Client: The target is a four helix bundle protein from Roseisolibacter agri: MQPARRPSQPAVSFRDLRVWQEAIKLVVDVRPLCANLRQSRHWDLADQLRRAARSVHANLAEGWGRRTVRDRAKFYTESWSSLQEVETLLIEASTDDCTPAELLQPCIRRVHNTTRLLSAFRRATREKTESAEAEDGTAEDGTASNDEA

The starting minibinder is: MSKLYELAFEALDLAEEIIKLKKEGKDSSELEKKFNEVLEELKEEAKKEKEKGNKYAQYIDASSSILAPGEAHPGDVSYFRRMFKRFLEVEQQ

Structure prediction before any mutation:
């Protein structure tokens, strides 16, 4: 069997995803905040923030490489969880006397931009999963939460 | 309710109105000037509140500044309104 000669879908790397690009910028934005936290001897908080920010884009790339829509959705949920972790760590950082608002502002903005993009991205992936399960005749109630998530 | 939260909710209300005017293609420059004035007051009030032990004051200030005209999204207004209401509820307990 030979593949038909038709236009292939352009290769879309995870690098072309707006949500991934925003998540990379989050890593850049947290660096000055992490440096400030280390100078204030909040070593564990700085390390947790760095790791959580990294996990956002890493899980997006991992999910993009998965073959099934269901596997993709699993990694995108992990990315979402990491992004929520970043936000709570930013709130914790803001309670430190030595944390300037100027370092927090770009991080908060980036988290919310990324959250908006990721929510839309996850919704689209969830819809594909529901369609694939319906076509397979194995759709189940209680698959991925409804649209209010 | 403290002046910090009054200013924070005023900033949210202004941001929401500015977004509506921009969506309608209407001039929002006067509201944008008022928004910036509210942000300057909020910054000073957040410093006072942090000194009094309000652990959310700096986050409220930093969050409100991202609502700046041209940068804010409607979803951000809704989100921070809920978050600031929750912070207020926690502090009143």
């Amino acid at each position: 069997m030979q593949p038909a000669r038709r236009p292939s879908q352009p290769a879309v790397s995870f690098r072309d995803l707006r949500v991934w690009q925003e998540a990379i910028k989050l890593v850049v934005d947290v660096r000055p905040l992490c440096a400030n936290l280390r100078q204030s001897r909040h070593w564990d908080l700085a390390d947790q923030l760095r790791r959580a920010a990294r996990s956002v884009h890493a899980n997006l790339a991992e999910g993009w490489g998965r073959r099934t829509v269901r596997d993709r959705a699993k990694f995108y949920t992990e990315s979402w969880s990491s992004l929520q972790e970043v936000e709570t760590l930013l709130i914790e950082a803001s309670t430190d006397d030595c944390t300037p608002a100027e370092l927090l502002q770009p991080c908060i903005r980036r988290v919310h931009n990324t959250t908006r993009l990721l929510s839309a991205f996850r919704r689209a992936t969830r819809e594909k999963t529901e369609s694939a399960e319906a076509e397979d005749g194995t759709a189940e109630d209680g698959t991925a939460s409804n649209d209010e998530a | 309710m403290s002046k910090l939260y009054e200013l924070a909710f005023e900033a949210l209300d202004l941001a929401e109105e500015i977004i509506k005017l921009k969506k309608e293609g209407k001039d929002s420059s006067e509201l944008e000037k008022k928004f910036n004035e509210v942000l300057e007051e909020l910054k000073e009030e957040a410093k006072k509140e942090k000194e009094k032990g309000n652990k959310y004051a700096q986050y409220i200030d930093a969050s409100s500044s991202i609502l700046a005209p041209g940068e804010a999204h409607p979803g951000d207004v809704s989100y921070f309104r809920r978050m600031f209401k929750r912070f207020l509820e926690v502090e009143q307990q």

Consultant: All structures and binding changes discussed here are computed predictions, not laboratory measurements.

Client: What does the first step, Y59L in the binder, do?

Consultant: It is predicted to weaken binding greatly. Y59, on the binder's third helix, lies against target L90, I91, S94 and I108 and hydrogen-bonds to target E87. With leucine, the complex cannot be placed reliably. The smaller side chain probably fails to fill this largely hydrophobic patch, so tyrosine stays.

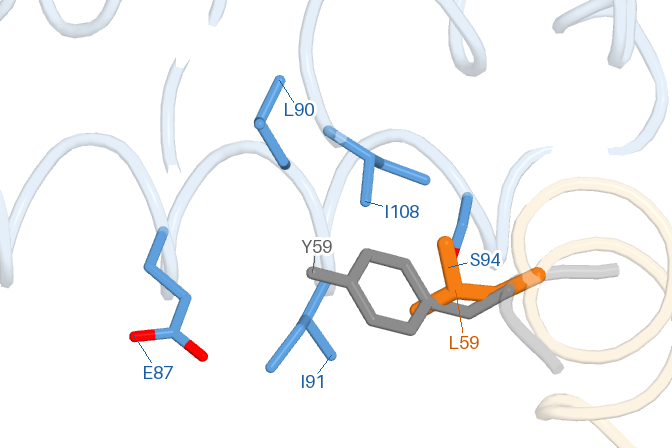
Y59L beside target E87, L90, I91, S94 and I108, with the old side chain gray, the new one orange and target residues blue. In every panel, a dashed line is a polar contact in that particular model; the text counts only contacts that most of the models share.

Client: What about I66L, on the same helix?

Consultant: That is expected to help. Isoleucine touches target I108 and R109; leucine keeps both, reaches Q105 and makes a backbone hydrogen bond to R109. Branching farther from the backbone may fit this surface better. Elsewhere, binder K50 gains a salt bridge to target D97 and binder D76 engages target H112, although Y59 loses its hydrogen bond. I66L enters the baseline, the best design so far.

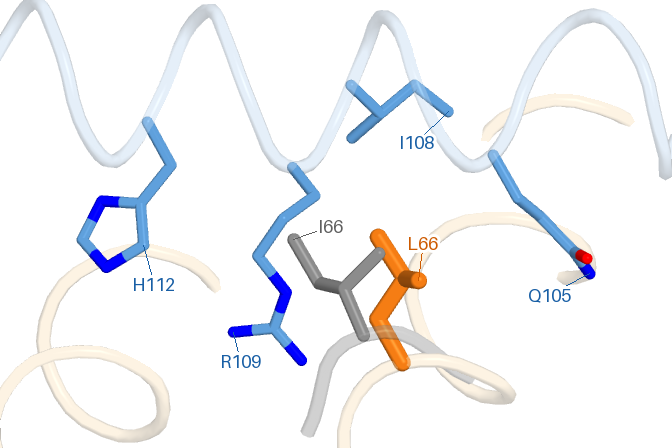
I66L with target Q105, I108, R109 and H112.

Client: And D61F+Q92K on that baseline?

Consultant: The predicted effect is positive. On the third helix, D61 has no stable partner, whereas phenylalanine rests against target A101. Position 92, on the fourth helix, makes no lasting contact either way. Covering a small nonpolar residue with a ring is a plausible gain, but the replacements come together, so neither can take the credit. Both are carried forward.

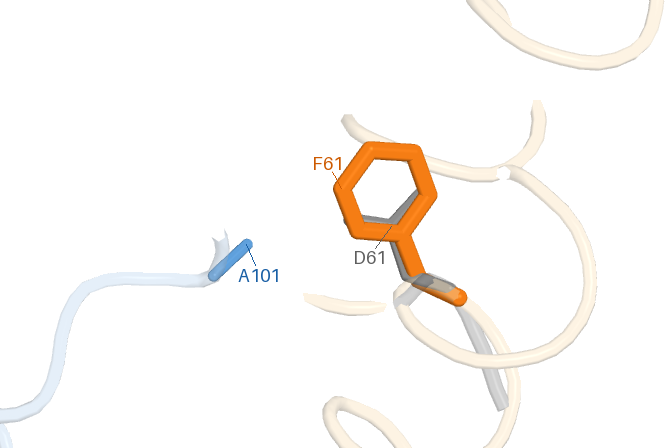
D61F with target A101.

Client: How does K55Y+D76F fare?

Consultant: This pair is expected to hurt. Binder loop residue K55 only grazes target I91, S94 and T95, while tyrosine settles against T95. On the fourth helix, D76 trades its hydrogen bond to target H112 for a ring lying against R109 and H112. Losing an acid near basic residues may outweigh the added contact, though either replacement could be responsible. Neither is kept.

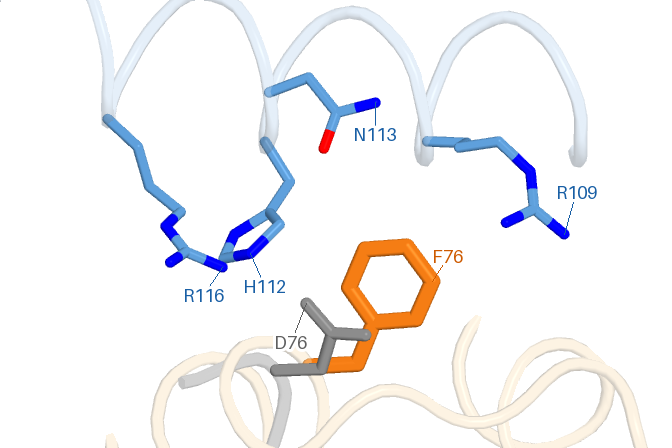
D76F with target R109, H112, N113 and R116.

Client: What happens with V90L?

Consultant: Binding is predicted to weaken, so valine stays. This fourth-helix position has no persistent target contact with either residue. Binder K50 loses its hold on target T95 and D97, which suggests an indirect effect, but the cause is unclear.

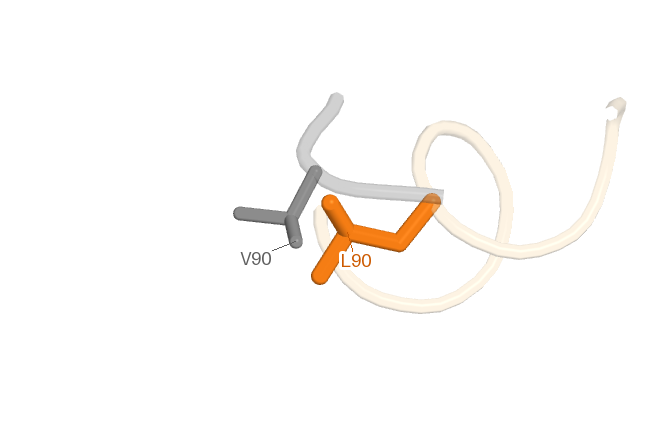
V90L, with no target residue close enough to be drawn.

Client: And R82Y, also on the fourth helix?

Consultant: The predicted effect is negative. Neither arginine nor tyrosine holds on to the target, and binder K50 lies less closely against target D97. The contacts offer little explanation. The baseline keeps R82.

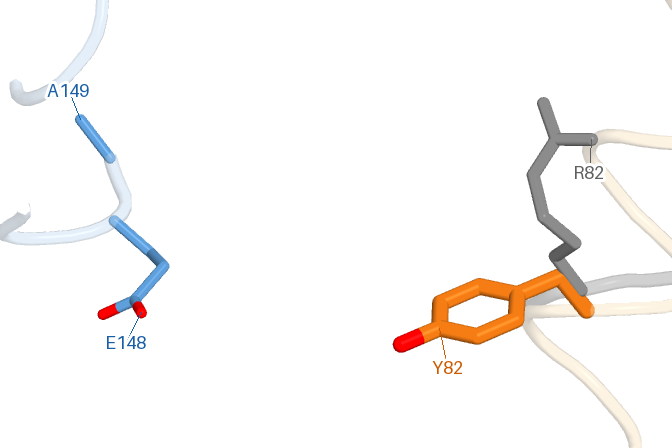
R82Y with target E148 and A149.

Client: What does A62L+R82A do?

Consultant: It is predicted to leave binding about the same. A62, on the third helix, touches target L104, and leucine extends that to A101, Q105 and I108. Position 82 still has no partner, while binder K50 loses contacts with target D96 and D97. Leucine seems to fit, but gains and losses may cancel. The baseline is unchanged.

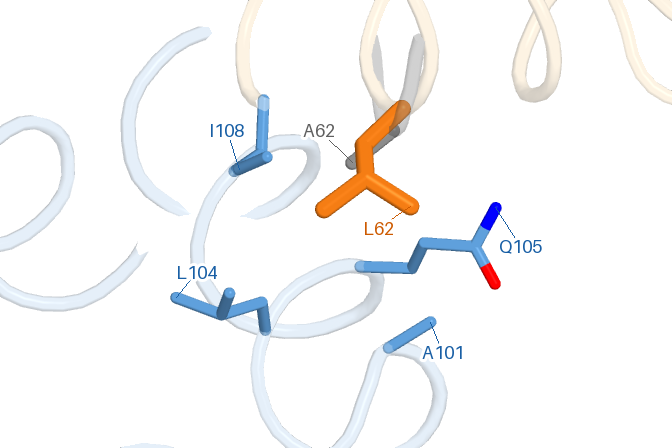
A62L with target A101, L104, Q105 and I108.

Client: How about F87V?

Consultant: It is expected to hurt badly. Binder F87 reaches from the fourth helix to target I91, and valine loses that contact. Binder K50 also slips from target T95 and D96. The large ring probably helps enclose I91 alongside binder Y56 and Y59, so it is retained.

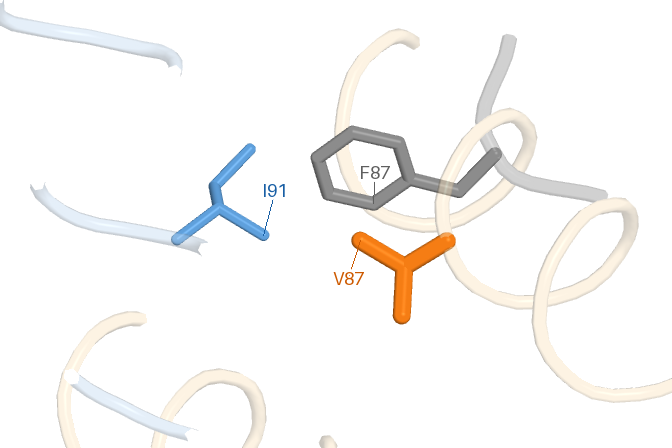
F87V with target I91.

Client: What comes of R82Q+R86Y?

Consultant: The pair is predicted to weaken binding and is dropped. Neither fourth-helix position has a stable target contact before or after. Farther off, binder K50 gives up its salt bridge to target D97 and bonds to the backbone of T99. Removing positive charge might matter, but the contacts do not establish why.

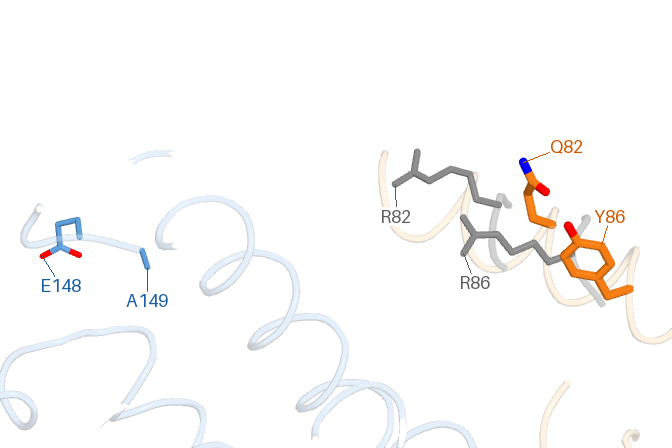
R82Q+R86Y with target E148 and A149.

Client: And S65R?

Consultant: Little change in binding is expected. S65, on the third helix, hydrogen-bonds to target Q105. Arginine keeps that bond, lies along Q105 and adds a salt bridge to target E102. The cost of desolvating and ordering a long charged side chain may offset the gain. Serine remains.

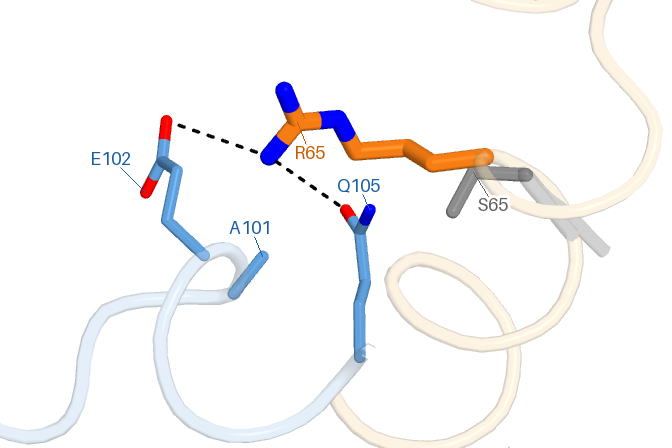
S65R with target A101, E102 and Q105.

Client: What about R82K+R86V?

Consultant: The predicted effect is strongly negative. Again, neither position engages the target steadily, yet binder K50 loses contacts with target T95, D96 and D97. Lysine preserves the charge at 82, and valine is a poor helix former, so position 86 is a suspect, though it is never changed alone. Both arginines stay.

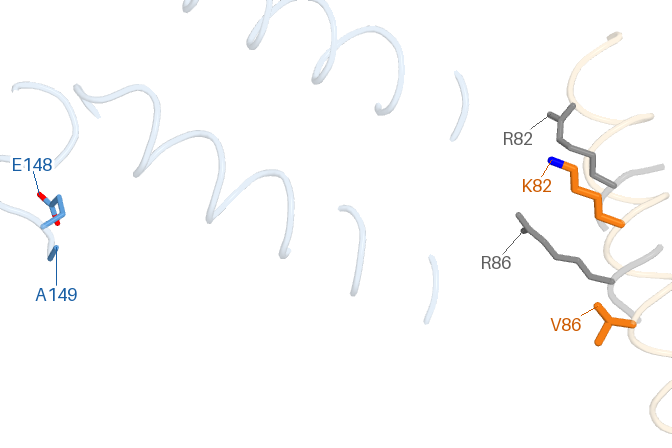
R82K+R86V with target E148 and A149.

Client: How does E24K+L66T turn out?

Consultant: It is expected to hurt. Position 24, on the first helix, has no regular target partner with either charge. Threonine at 66 touches the same target residues as leucine, Q105, I108 and R109, but is smaller and more polar. It may cover them less well, although E24K could contribute. The pair is set aside.

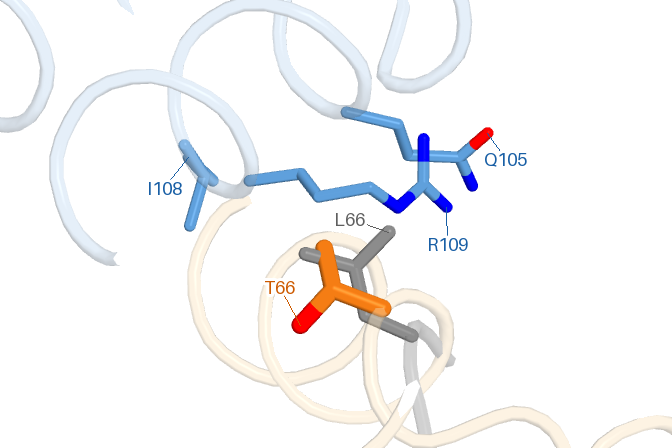
L66T with target Q105, I108 and R109.

Client: And K55L?

Consultant: The predicted effect is essentially neutral. Like lysine, leucine only brushes target I91, S94 and T95 from its loop. A hydrophobic side chain presumably gains little where it is scarcely buried. The baseline keeps K55.

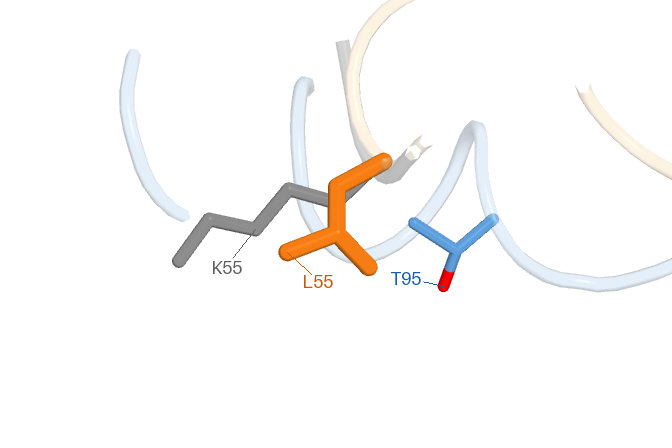
K55L with target T95.

Client: What does Q58W do?

Consultant: It is predicted to strengthen binding greatly. In the baseline, Q58 on the third helix touches target S94. Tryptophan keeps that contact, extends to A101 and hydrogen-bonds to the backbone of T99. A broad ring with an NH donor seems well suited to this junction of helix and loop. Binder K50 loses its salt bridge to target D97 but bonds to the backbone of S94, and binder A62 now meets target A101. Q58W joins the baseline.

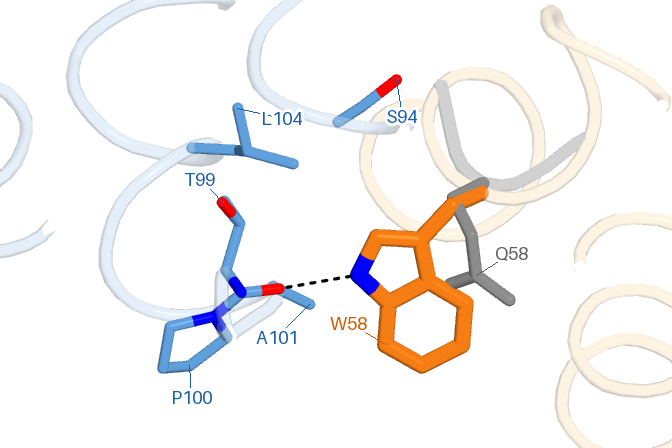
Q58W with target S94, T99, P100, A101 and L104.

Client: What about F61V+D76T?

Consultant: A large loss of binding is predicted. Valine gives up F61's contact with target A101. In this baseline D76 has a salt bridge to target R109 and a hydrogen bond to H112; threonine keeps the hydrogen bond but cannot supply the charge. Binder W58 also leaves target S94. Both replacements could plausibly cost something, and their shares cannot be separated. Neither is adopted.

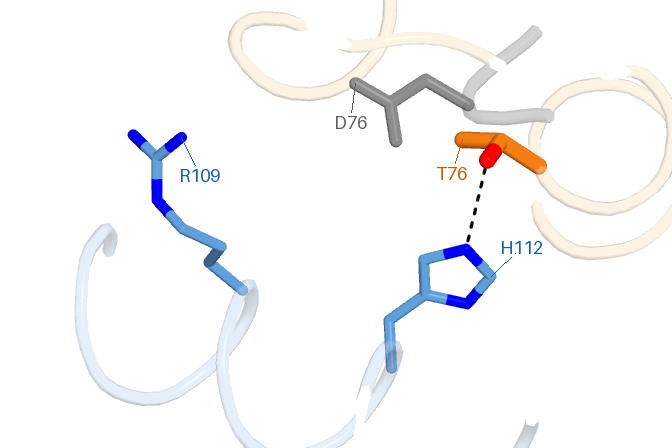
D76T with target R109 and H112.

Client: And L66Q?

Consultant: That is expected to hurt, so leucine stays. Glutamine retains the contacts with target Q105, I108 and R109 and adds a hydrogen bond to R109's backbone, but binder D76 loses its salt bridge to R109. Together with the isoleucine and threonine results, this suggests the site prefers a nonpolar side chain of leucine's shape.

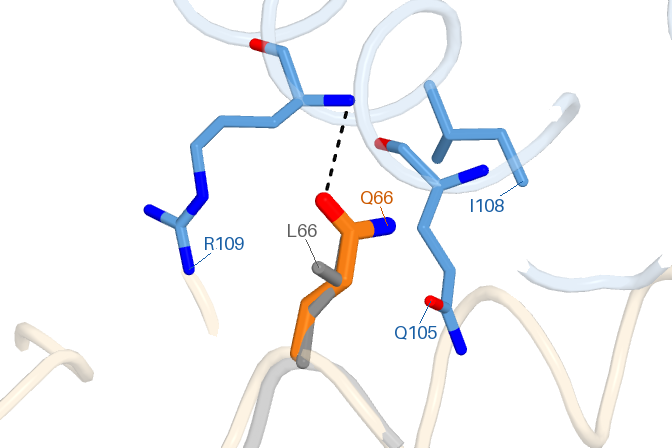
L66Q with target Q105, I108 and R109.

Client: Which design is best overall?

Consultant: The one carrying Q58W+D61F+I66L+Q92K, which has a confidently modelled interface and is predicted to bind far better than the start: MSKLYELAFEALDLAEEIIKLKKEGKDSSELEKKFNEVLEELKEEAKKEKEKGNKYAWYIFASSSLLAPGEAHPGDVSYFRRMFKRFLEVEKQ

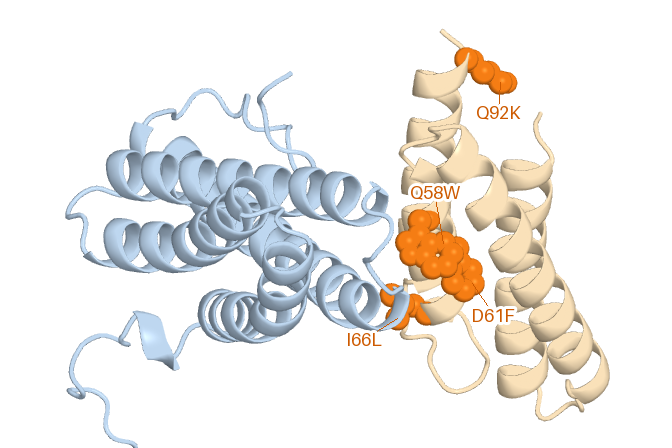
The whole final complex, target pale blue and binder pale orange, with side chains that differ from the start as orange spheres.

Client: So what does this target want from a binder?

Consultant: The predictions favor large aromatics over its nonpolar surface: binder Y59 across target L90, I91, S94 and I108, F87 against I91, and W58 between S94 and A101, bonded to the backbone of T99. They favor leucine at 66, against target Q105, I108 and R109. With less certainty, since these positions change only in pairs, they favor a ring at 61 over target A101 and an acid at 76 near R109 and H112. Binder K50, Y56, Y79 and F80 also contact the target, but are never varied.

The predictions argue against shrinking the aromatics at 59 and 87 or making 66 polar. They also advise caution with binder R82, R86 and V90, despite their lack of stable contacts. Extra contacts alone, as at 62 and 65, bring no expected gain.